# Mutating a nanobody against a bacterial ASCH domain protein

The target is a bacterial ASCH domain-containing protein, possibly one domain of a longer chain.

Target sequence: MRVMRIRRPSYDAIMAGQKTLEVRVGYDHIKRYQGGEVIQLETSGASATLRIKAIRTYANFEEMLAVEEWQKIAPDAGDASTALRLIREIYPPEKEALGVYVFEVEPVTD

Starting nanobody: QVQLVESGGGLVQAGGSLRLSCAASGSVSSNAPTGWYRQAPGKQRELVAAINSDGFTNYADSVKGRFTLSRDNAKNTVYLQMNSLKPEDTAVYYCNVRGRGSYWGQGTQVTVSS

Predicted starting complex, target first:
């Protein structure tokens, strides 16, 4: 079972059902995930089991946000432009250029 | 693996209507985000309308109120109803489905005569 590490606020938003989309850039290890795969989501002091419902790719964050709901990516951002700015603080332009991967996820309770 | 079949284009007079269809087959989710894009000669391809996995729709400002996007999950088909067509809507219209890759149809010509 692959392990995905995440920051605690995003972990909590996923487990609360507010965040259903996790955004990554095209590092080699990110490209190995598959749709339907069950993974372990880990943060400091907690872990949970998720199912990857789907994986979608985009050339950049703006293309992604034209199609995906920013509320499901960053529920506390307040608007789409803030969500974009927050994502670009994590991933500078050279990392965005690796390609954008959207993981649609859900907790596995059983 | 994914095949897209677009249909419904053609020649129509200004003020008329057309309905475009995009039928997807192969390894694609029935709720995969799907969009219609258009490209006029000498212009860049632009987004017209998109529907996401939750059914939320987004429209370009130039088509709001005139175009309606809908999805029939049982047929794995997305429809673009285009009303009150204008000559500036003339373009090749492309269906795009988002999955592990970006999948494009071959395009369907829409021509609006004045």
């Amino acid at each position: 079972m692959r392990v995905m590490r995440i920051r605690r606020p995003s972990y909590d938003a996923i487990m609360a059902g507010q965040k259903t989309l996790e955004v990554r850039v095209g590092y080699d290890h990110i490209k190995r995930y598959q749709g339907g795969e069950v993974i372990q989501l880990e943060t400091s002091g907690a872990s949970a089991t998720l199912r990857i419902k789907a994986i979608r790719t985009y050339a950049n964050f703006e293309e992604m946000l034209a199609v995906e709901e920013w509320q499901k990516i960053a529920p506390d951002a307040g608007d789409a432009s803030t969500a974009l700015r927050l994502i670009r603080e994590i991933y500078p332009p050279e990392k965005e250029a690796l390609g954008v991967y959207v993981f649609e996820v859900e907790p596995v309770t059983d | 693996q994914v095949q897209l079949v677009e249909s419904g284009g053609g020649l129509v007079q200004a003020g008329g209507s057309l309905r475009l269809s995009c039928a997807a087959s192969g390894s694609v989710s029935s709720n995969a985000p799907t969009g219609w894009y258009r490209q006029a000669p000498g212009k860049q391809r632009e987004l017209v309308a998109a529907i996401n996995s939750d059914g939320f729709t987004n429209y370009a400002d130039s088509v709001k109120g005139r175009f309606t996007l809908s999805r029939d999950n049982a047929k794995n088909t997305v429809y673009l109803q285009m009303n009150s067509l204008k000559p500036e809507d003339t373009a090749v219209y492309y269906c795009n489905v988002r999955g592990r890759g970006s999948y494009w149809g071959q395009g369907t010509q829409v021509t609006v005569s004045s």

The site centres on the target's Ile55–Tyr58 strand and a helical stretch bearing Glu63, Leu65, Ala66 and Val67. Around them lie target Lys31, Tyr33, Glu68, Glu69 and Glu104. Numbering is sequential along each chain, not by an antibody scheme.

All structures and outcomes here are computational predictions, with no experimental measurements behind them. Each round mutates the working design, the best so far.

## Round 1: p.Pro33Arg

Binder Pro33, in CDR1, rests against target Arg56 and Val67. For this binder, p.Pro33Arg is predicted to hinder binding greatly. No reliable complex emerges. A long, positive side chain probably suits this spot beside a target arginine less well than proline's compact ring.

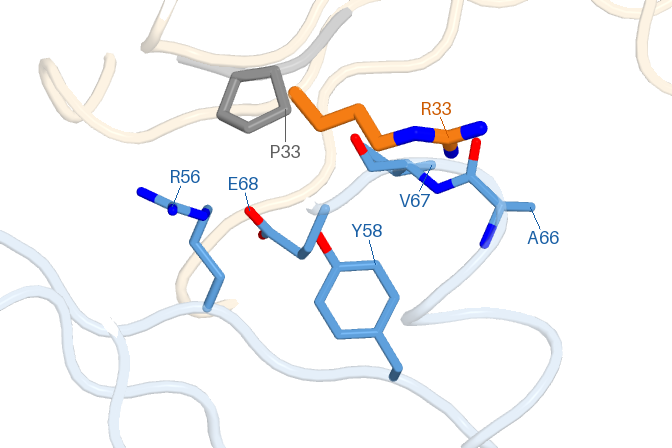
p.Pro33Arg overlaid on the earlier pose near target Arg56 and Val67, with the old side chain gray, the new one orange and target residues blue. These views use one predicted model apiece and draw its polar contacts as dashes; only those that persist from model to model count as bonds in the text.

## Round 2: p.Arg98Glu and p.Arg100Lys

In the binder's CDR3, Arg98 forms a salt bridge with target Glu63, lies against Tyr58 and hydrogen-bonds to the Thr57 backbone. Binder Arg100 bonds to the target backbone at Lys31, Tyr33, Ile55 and Thr57, and leans on Ile55.

Against the working design, this variant loses heavily on predicted affinity. Its placement is uncertain. Glutamate would repel target Glu63, and lysine offers fewer hydrogen-bond donors than arginine, but their effects cannot be separated.

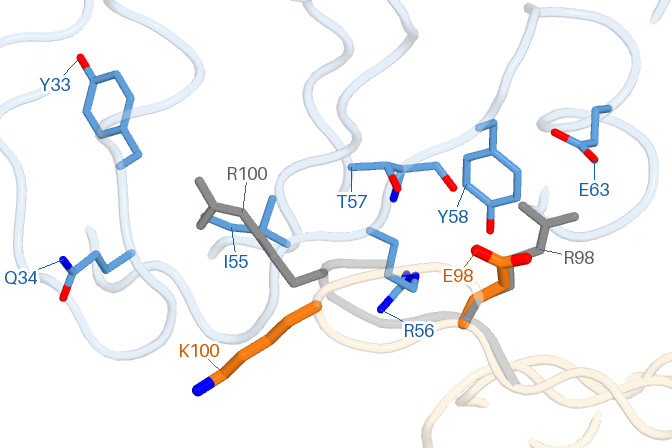
p.Arg98Glu and p.Arg100Lys overlaid on the earlier pose, with target Tyr33, Ile55, Thr57 and Glu63.

## Round 3: p.Asp54Glu

Binder Asp54, in CDR2, sits near the similarly charged target Glu69. What p.Asp54Glu does to modelled binding is weaken it. The longer side chain reaches target Lys72 but remains near Glu69. The repulsion presumably persists, and the extra length may fit poorly.

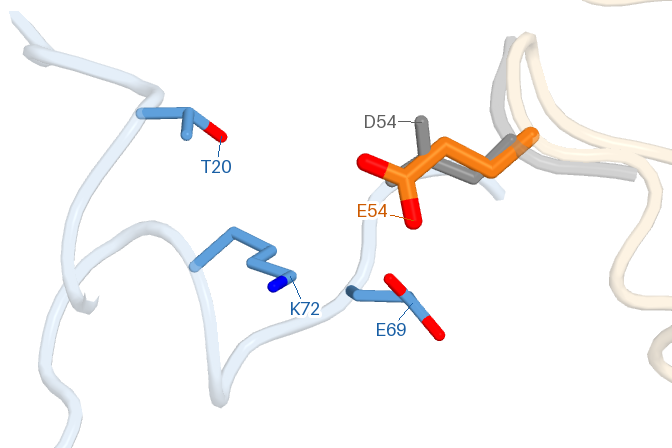
p.Asp54Glu with target Thr20, Glu69 and Lys72.

## Round 4: p.Ala50Val

Binder Ala50, in CDR2, has no consistent contact with the target. The predicted effect of p.Ala50Val on binding, judged against the working design, is an improvement.

Valine packs against target Val67, probably filling a hydrophobic gap that alanine is too short to close. Binder Ser53 also gains a hydrogen bond to target Arg56, while binder Arg100 stops leaning on target Ile55. Val50 is carried forward.

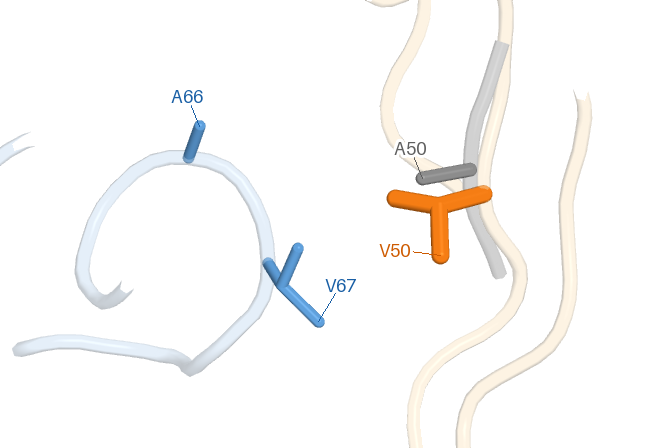
p.Ala50Val with target Ala66 and Val67.

## Round 5: p.Asn31Arg and p.Ser53Gln

Binder Asn31, in CDR1, only grazes target Glu104, and binder Ser53, in CDR2, hydrogen-bonds to target Arg56. For this binder, the pair is predicted to help binding.

Gln53 keeps the bond, while Arg31 finds no lasting partner. Binder Arg100 again leans on target Ile55, and binder Leu47, in the framework, loses its packing against target Ala66. Glutamine's reach may help, but neither mutation can be credited alone. Both are carried forward.

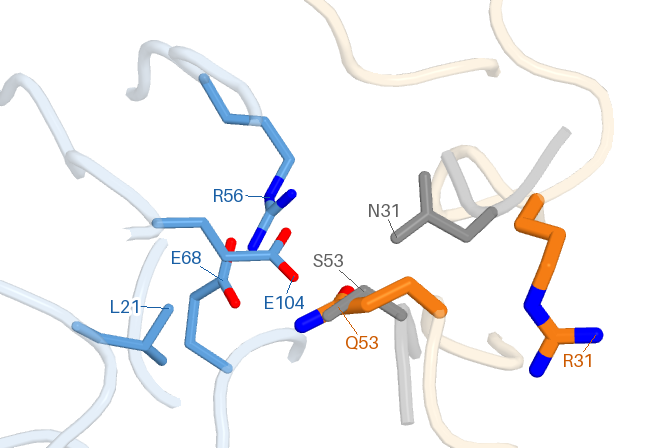
p.Asn31Arg and p.Ser53Gln with target Leu21, Arg56, Glu68 and Glu104.

## Round 6: p.Pro33Thr

Binder Pro33 still rests on target Arg56 and Val67. Against the working design, the p.Pro33Thr variant loses badly on computed affinity and has no dependable pose. Since a small, neutral residue fares as poorly as arginine, the ring's shape or its restraint of the loop probably matters.

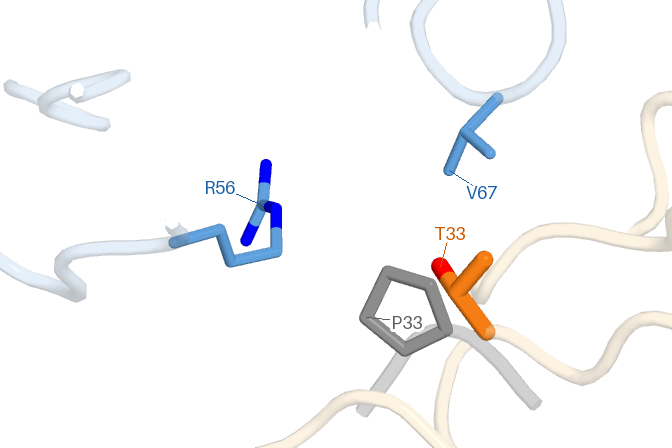
p.Pro33Thr with target Arg56 and Val67.

## Round 7: p.Gln53Arg

Binder Gln53 hydrogen-bonds to target Arg56. What p.Gln53Arg does to predicted binding is weaken it sharply, leaving the docking unresolved. Serine and glutamine can both accept a hydrogen bond from that arginine, whereas a second arginine cannot and would likely be repelled.

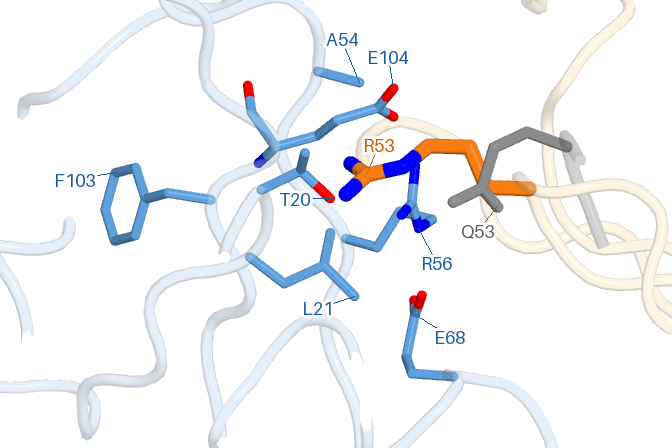
p.Gln53Arg overlaid on the earlier pose, with target Leu21, Arg56, Glu68 and Glu104.

## Round 8: p.Val50Ala

Binder Val50 packs against target Val67. The computed effect of p.Val50Ala on binding is a reduction. Alanine only brushes target Ala66 and Val67, and although binder Leu47 regains its contact with Ala66, that evidently does not compensate. The reversal supports the idea that valine fills a useful space.

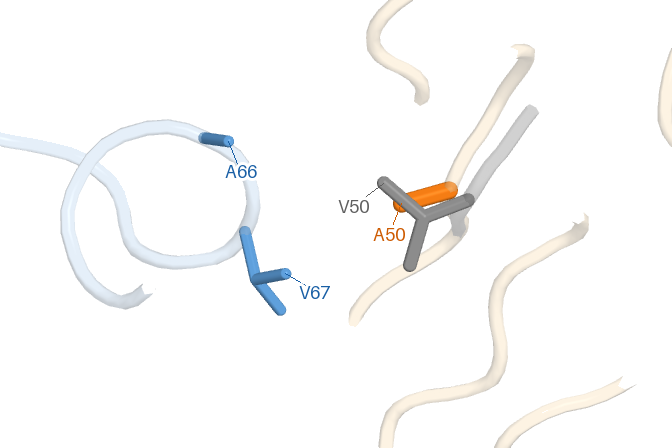
p.Val50Ala with target Ala66 and Val67.

## Round 9: p.Asn52Pro

Binder Asn52, in CDR2, lightly touches target Val67 and Glu69 in the working design. For this binder, p.Asn52Pro is predicted to hinder binding severely.

Proline grazes only Val67. Binder Asp54 and Phe56 both lose contact with target Glu69, while binder Leu47 meets target Ala66. Proline probably reshapes CDR2, so a residue with little direct contact may still position its neighbours.

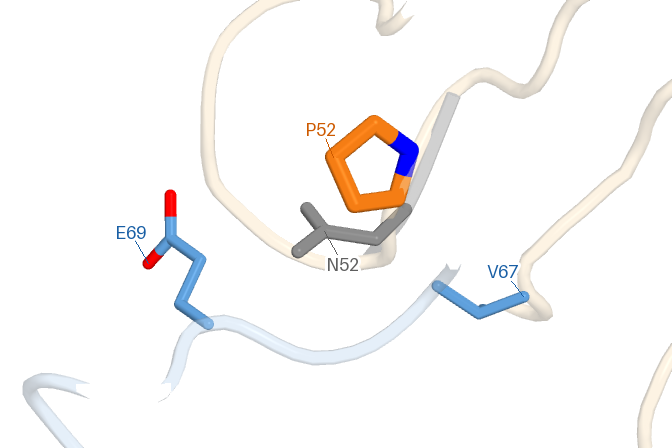
p.Asn52Pro with target Val67 and Glu69.

## Round 10: p.Phe56Asn and p.Arg100Lys

Binder Phe56, in CDR2, lies against target Glu69, and binder Arg100 holds its network of bonds to the target backbone. Against the working design, this variant loses by a wide margin on modelled affinity.

The nanobody shifts, neither new residue keeps a stable contact, and binder Gln53 loses its bond to target Arg56. Losing the aromatic surface, the guanidinium group or both could be responsible.

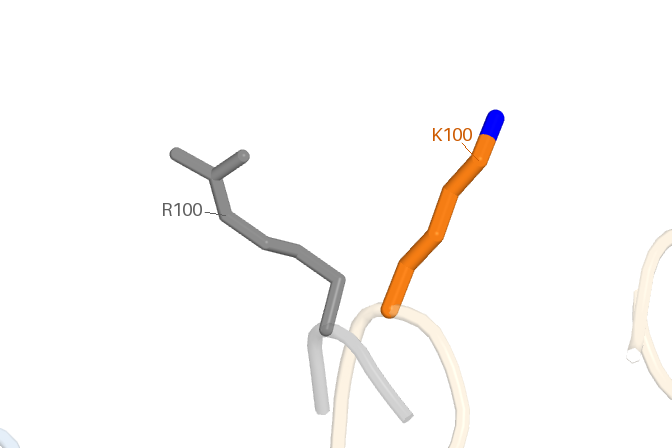
p.Arg100Lys with the old binder overlaid on the new pose, where no target residue is near enough to draw.

## Round 11: p.Gly99His

Binder Gly99, in CDR3, pairs backbone to backbone with target Thr57. What p.Gly99His does to expected binding is weaken it.

Histidine merely skims target Ile55, Arg56 and Thr57, and the backbone bond disappears. Binder Arg98 trades packing on target Glu63 for Arg56, binder Gln53 loses its bond to Arg56, and binder Leu47 meets target Ala66. A side chain here probably holds CDR3 away from the strand.

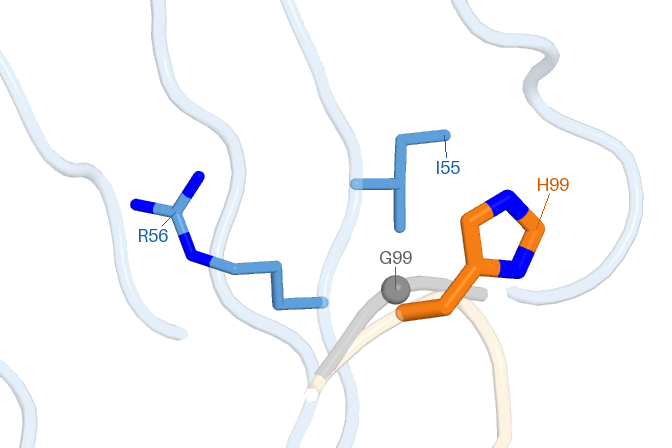
p.Gly99His with target Ile55 and Arg56.

## Round 12: p.Asn58Tyr

Binder Asn58, in CDR2, hydrogen-bonds to the backbone of target Ala66. The predicted effect of p.Asn58Tyr on binding is a large reduction, with no trustworthy pose. A rigid aromatic ring may be unable to present a donor to that backbone without crowding it.

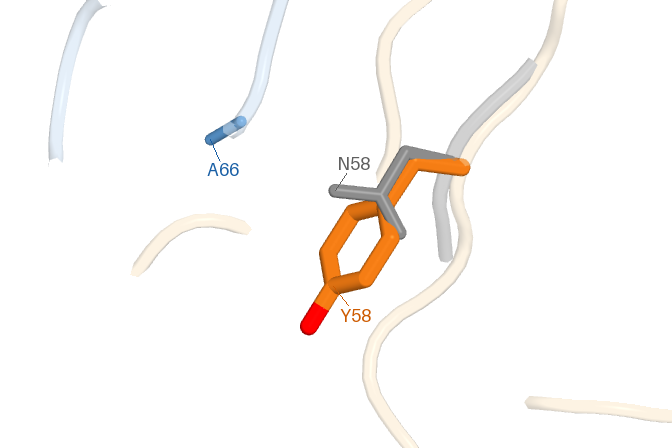
p.Asn58Tyr overlaid on the earlier pose beside target Ala66.

## Round 13: p.Asn58Trp and p.Arg98Glu

Binder Asn58 bonds to target Ala66, while binder Arg98 engages target Thr57, Tyr58 and Glu63. For this binder, the pair is predicted to hinder binding greatly. The complex cannot be placed with confidence. Tryptophan may crowd the site, and glutamate would turn a salt bridge into repulsion; either could suffice.

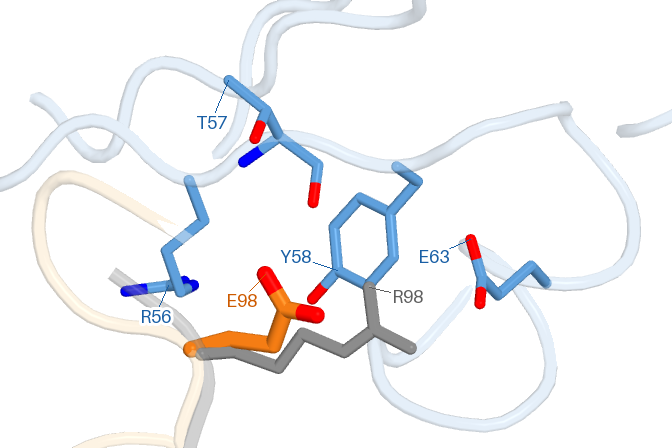
p.Arg98Glu overlaid on the earlier pose, with target Arg56, Thr57, Tyr58 and Glu63.

## Round 14: p.Phe56Pro and p.Asn58Ala

Binder Phe56 covers target Glu69, and binder Asn58 bonds to the target's Ala66 backbone. Against the working design, this variant loses heavily on predicted affinity. No convincing pose remains. Proline removes the aromatic ring and may distort CDR2, while alanine removes a donor, so the cause is ambiguous.

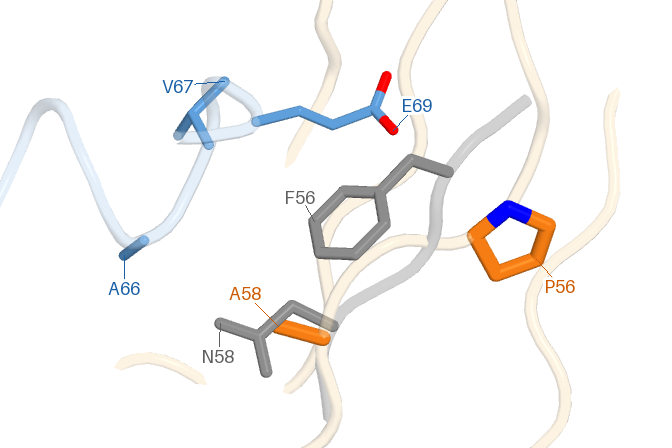
p.Phe56Pro and p.Asn58Ala overlaid on the earlier pose, with target Ala66, Val67 and Glu69.

## Round 15: p.Asp54Tyr

Binder Asp54 remains close to the negative charge of target Glu69. What p.Asp54Tyr does to computed binding is weaken it greatly, and the binding mode becomes uncertain. Removing the like charge is evidently not enough. Together with the glutamate result, this suggests that the short aspartate suits the available space or the loop's turn.

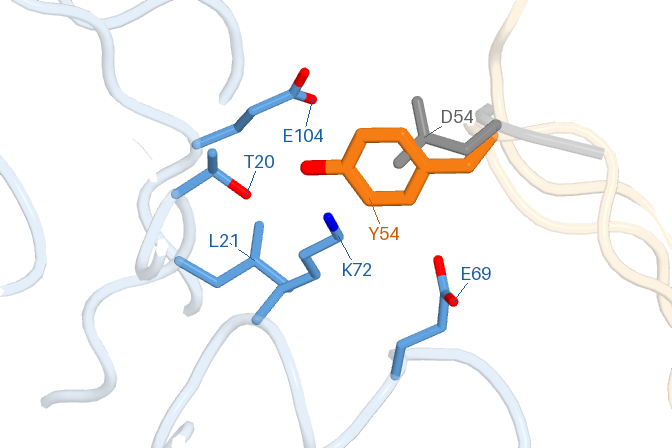
p.Asp54Tyr overlaid on the earlier pose, with target Leu21, Glu69, Lys72 and Glu104.

## Round 16: p.Asp54His and p.Arg100Glu

Binder Asp54 neighbours target Glu69, and binder Arg100 bonds to target Lys31, Tyr33, Ile55 and Thr57. The modelled effect of the pair on binding is a steep reduction.

His54 hardly reaches Glu69, and Glu100 swaps the whole network for a bond to the backbone of target Gly35. Binder Gln53 and Gly99 lose their hydrogen bonds, and binder Arg98 packs on target Arg56 instead of Glu63. Glutamate cannot donate to backbone carbonyls, a plausible cause, though histidine may contribute.

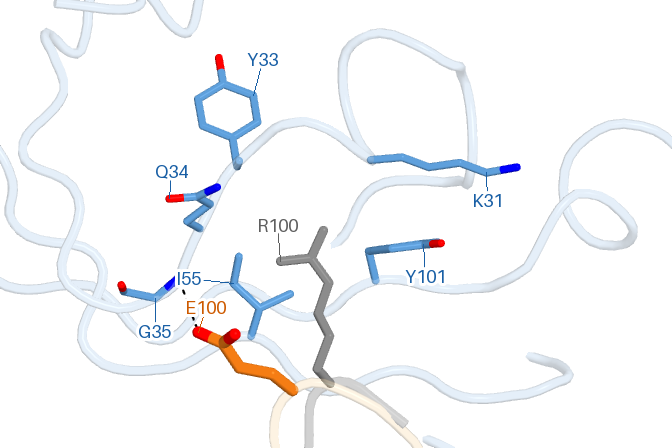
p.Arg100Glu with target Lys31, Tyr33, Gly35 and Ile55.

## Round 17: p.Gly99Trp

Binder Gly99 makes its backbone bond with target Thr57. For this binder, p.Gly99Trp is predicted to hinder binding severely.

Tryptophan settles on no target residue. Binder Arg100 loses its bonds to target Lys31 and Tyr33, and binder Gln53 its bond to target Arg56, although binder Asn52 now packs against target Val67. The larger loss than with histidine suggests that more bulk disturbs CDR3 further.

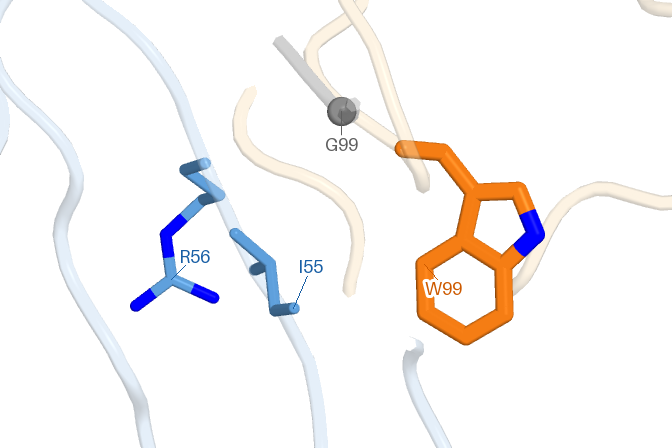
p.Gly99Trp with target Ile55 and Arg56.

## Round 18: p.Asn58Lys

Binder Asn58 reaches the target backbone at Ala66. Against the working design, the p.Asn58Lys variant wins on predicted affinity.

Lysine hydrogen-bonds to the backbone of target Leu65, Ala66 and Glu68. Carbonyls near a helix end often welcome a positive group, and lysine's slender, flexible chain can probably deliver one where aromatic rings fit poorly and alanine offers nothing. Lys58 is kept.

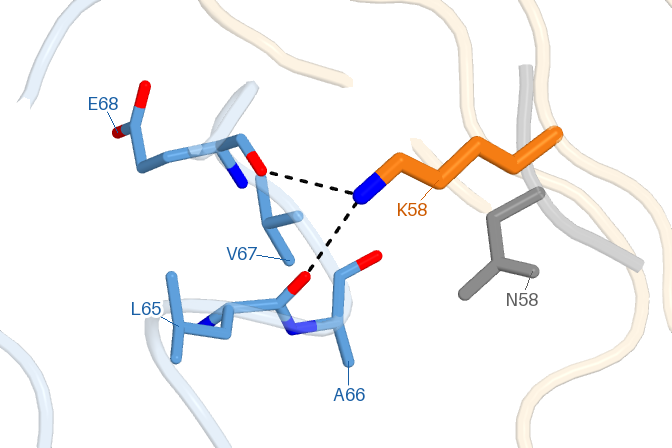
p.Asn58Lys with target Leu65, Ala66, Val67 and Glu68.

## The resulting design

The best design carries p.Asn31Arg, p.Ala50Val, p.Ser53Gln and p.Asn58Lys. It is predicted to bind far better than the starting nanobody, with a confidently modelled interface.

Final nanobody: QVQLVESGGGLVQAGGSLRLSCAASGSVSSRAPTGWYRQAPGKQRELVAVINQDGFTKYADSVKGRFTLSRDNAKNTVYLQMNSLKPEDTAVYYCNVRGRGSYWGQGTQVTVSS

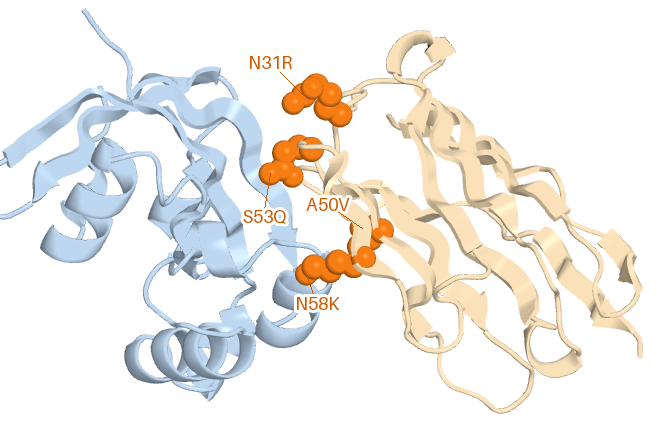
The final complex, with the target pale blue, the binder pale orange and the changed side chains as orange spheres.

## What this target wants from a binder

Along the target's Ile55–Tyr58 strand, the predictions favor the binder's Arg98–Gly99–Arg100 segment. Arg98 supplies a positive charge for target Glu63, Gly99 allows close backbone pairing, and Arg100 bonds to several target backbone groups. The arginines were changed only alongside other residues, so their individual importance is inferred.

Around target Ala66 and Val67, the predictions favor nonpolar packing from binder Pro33, Leu47 and Val50, with a flexible, positive donor at binder position 58 for the neighbouring backbone. Target Arg56 suits a neutral acceptor such as binder Gln53, which also rests against target Glu104 in the final model. Target Glu69 takes a hydrogen bond from binder Asn52 and packing from binder Phe56. Binder Arg31 has no demonstrated role.

On the binder, the predictions argue against replacing Pro33, and against proline at 52, arginine at 53, aromatic rings at 58 and bulk at 99. They also disfavor larger residues at 54, even though its aspartate sits beside a like charge.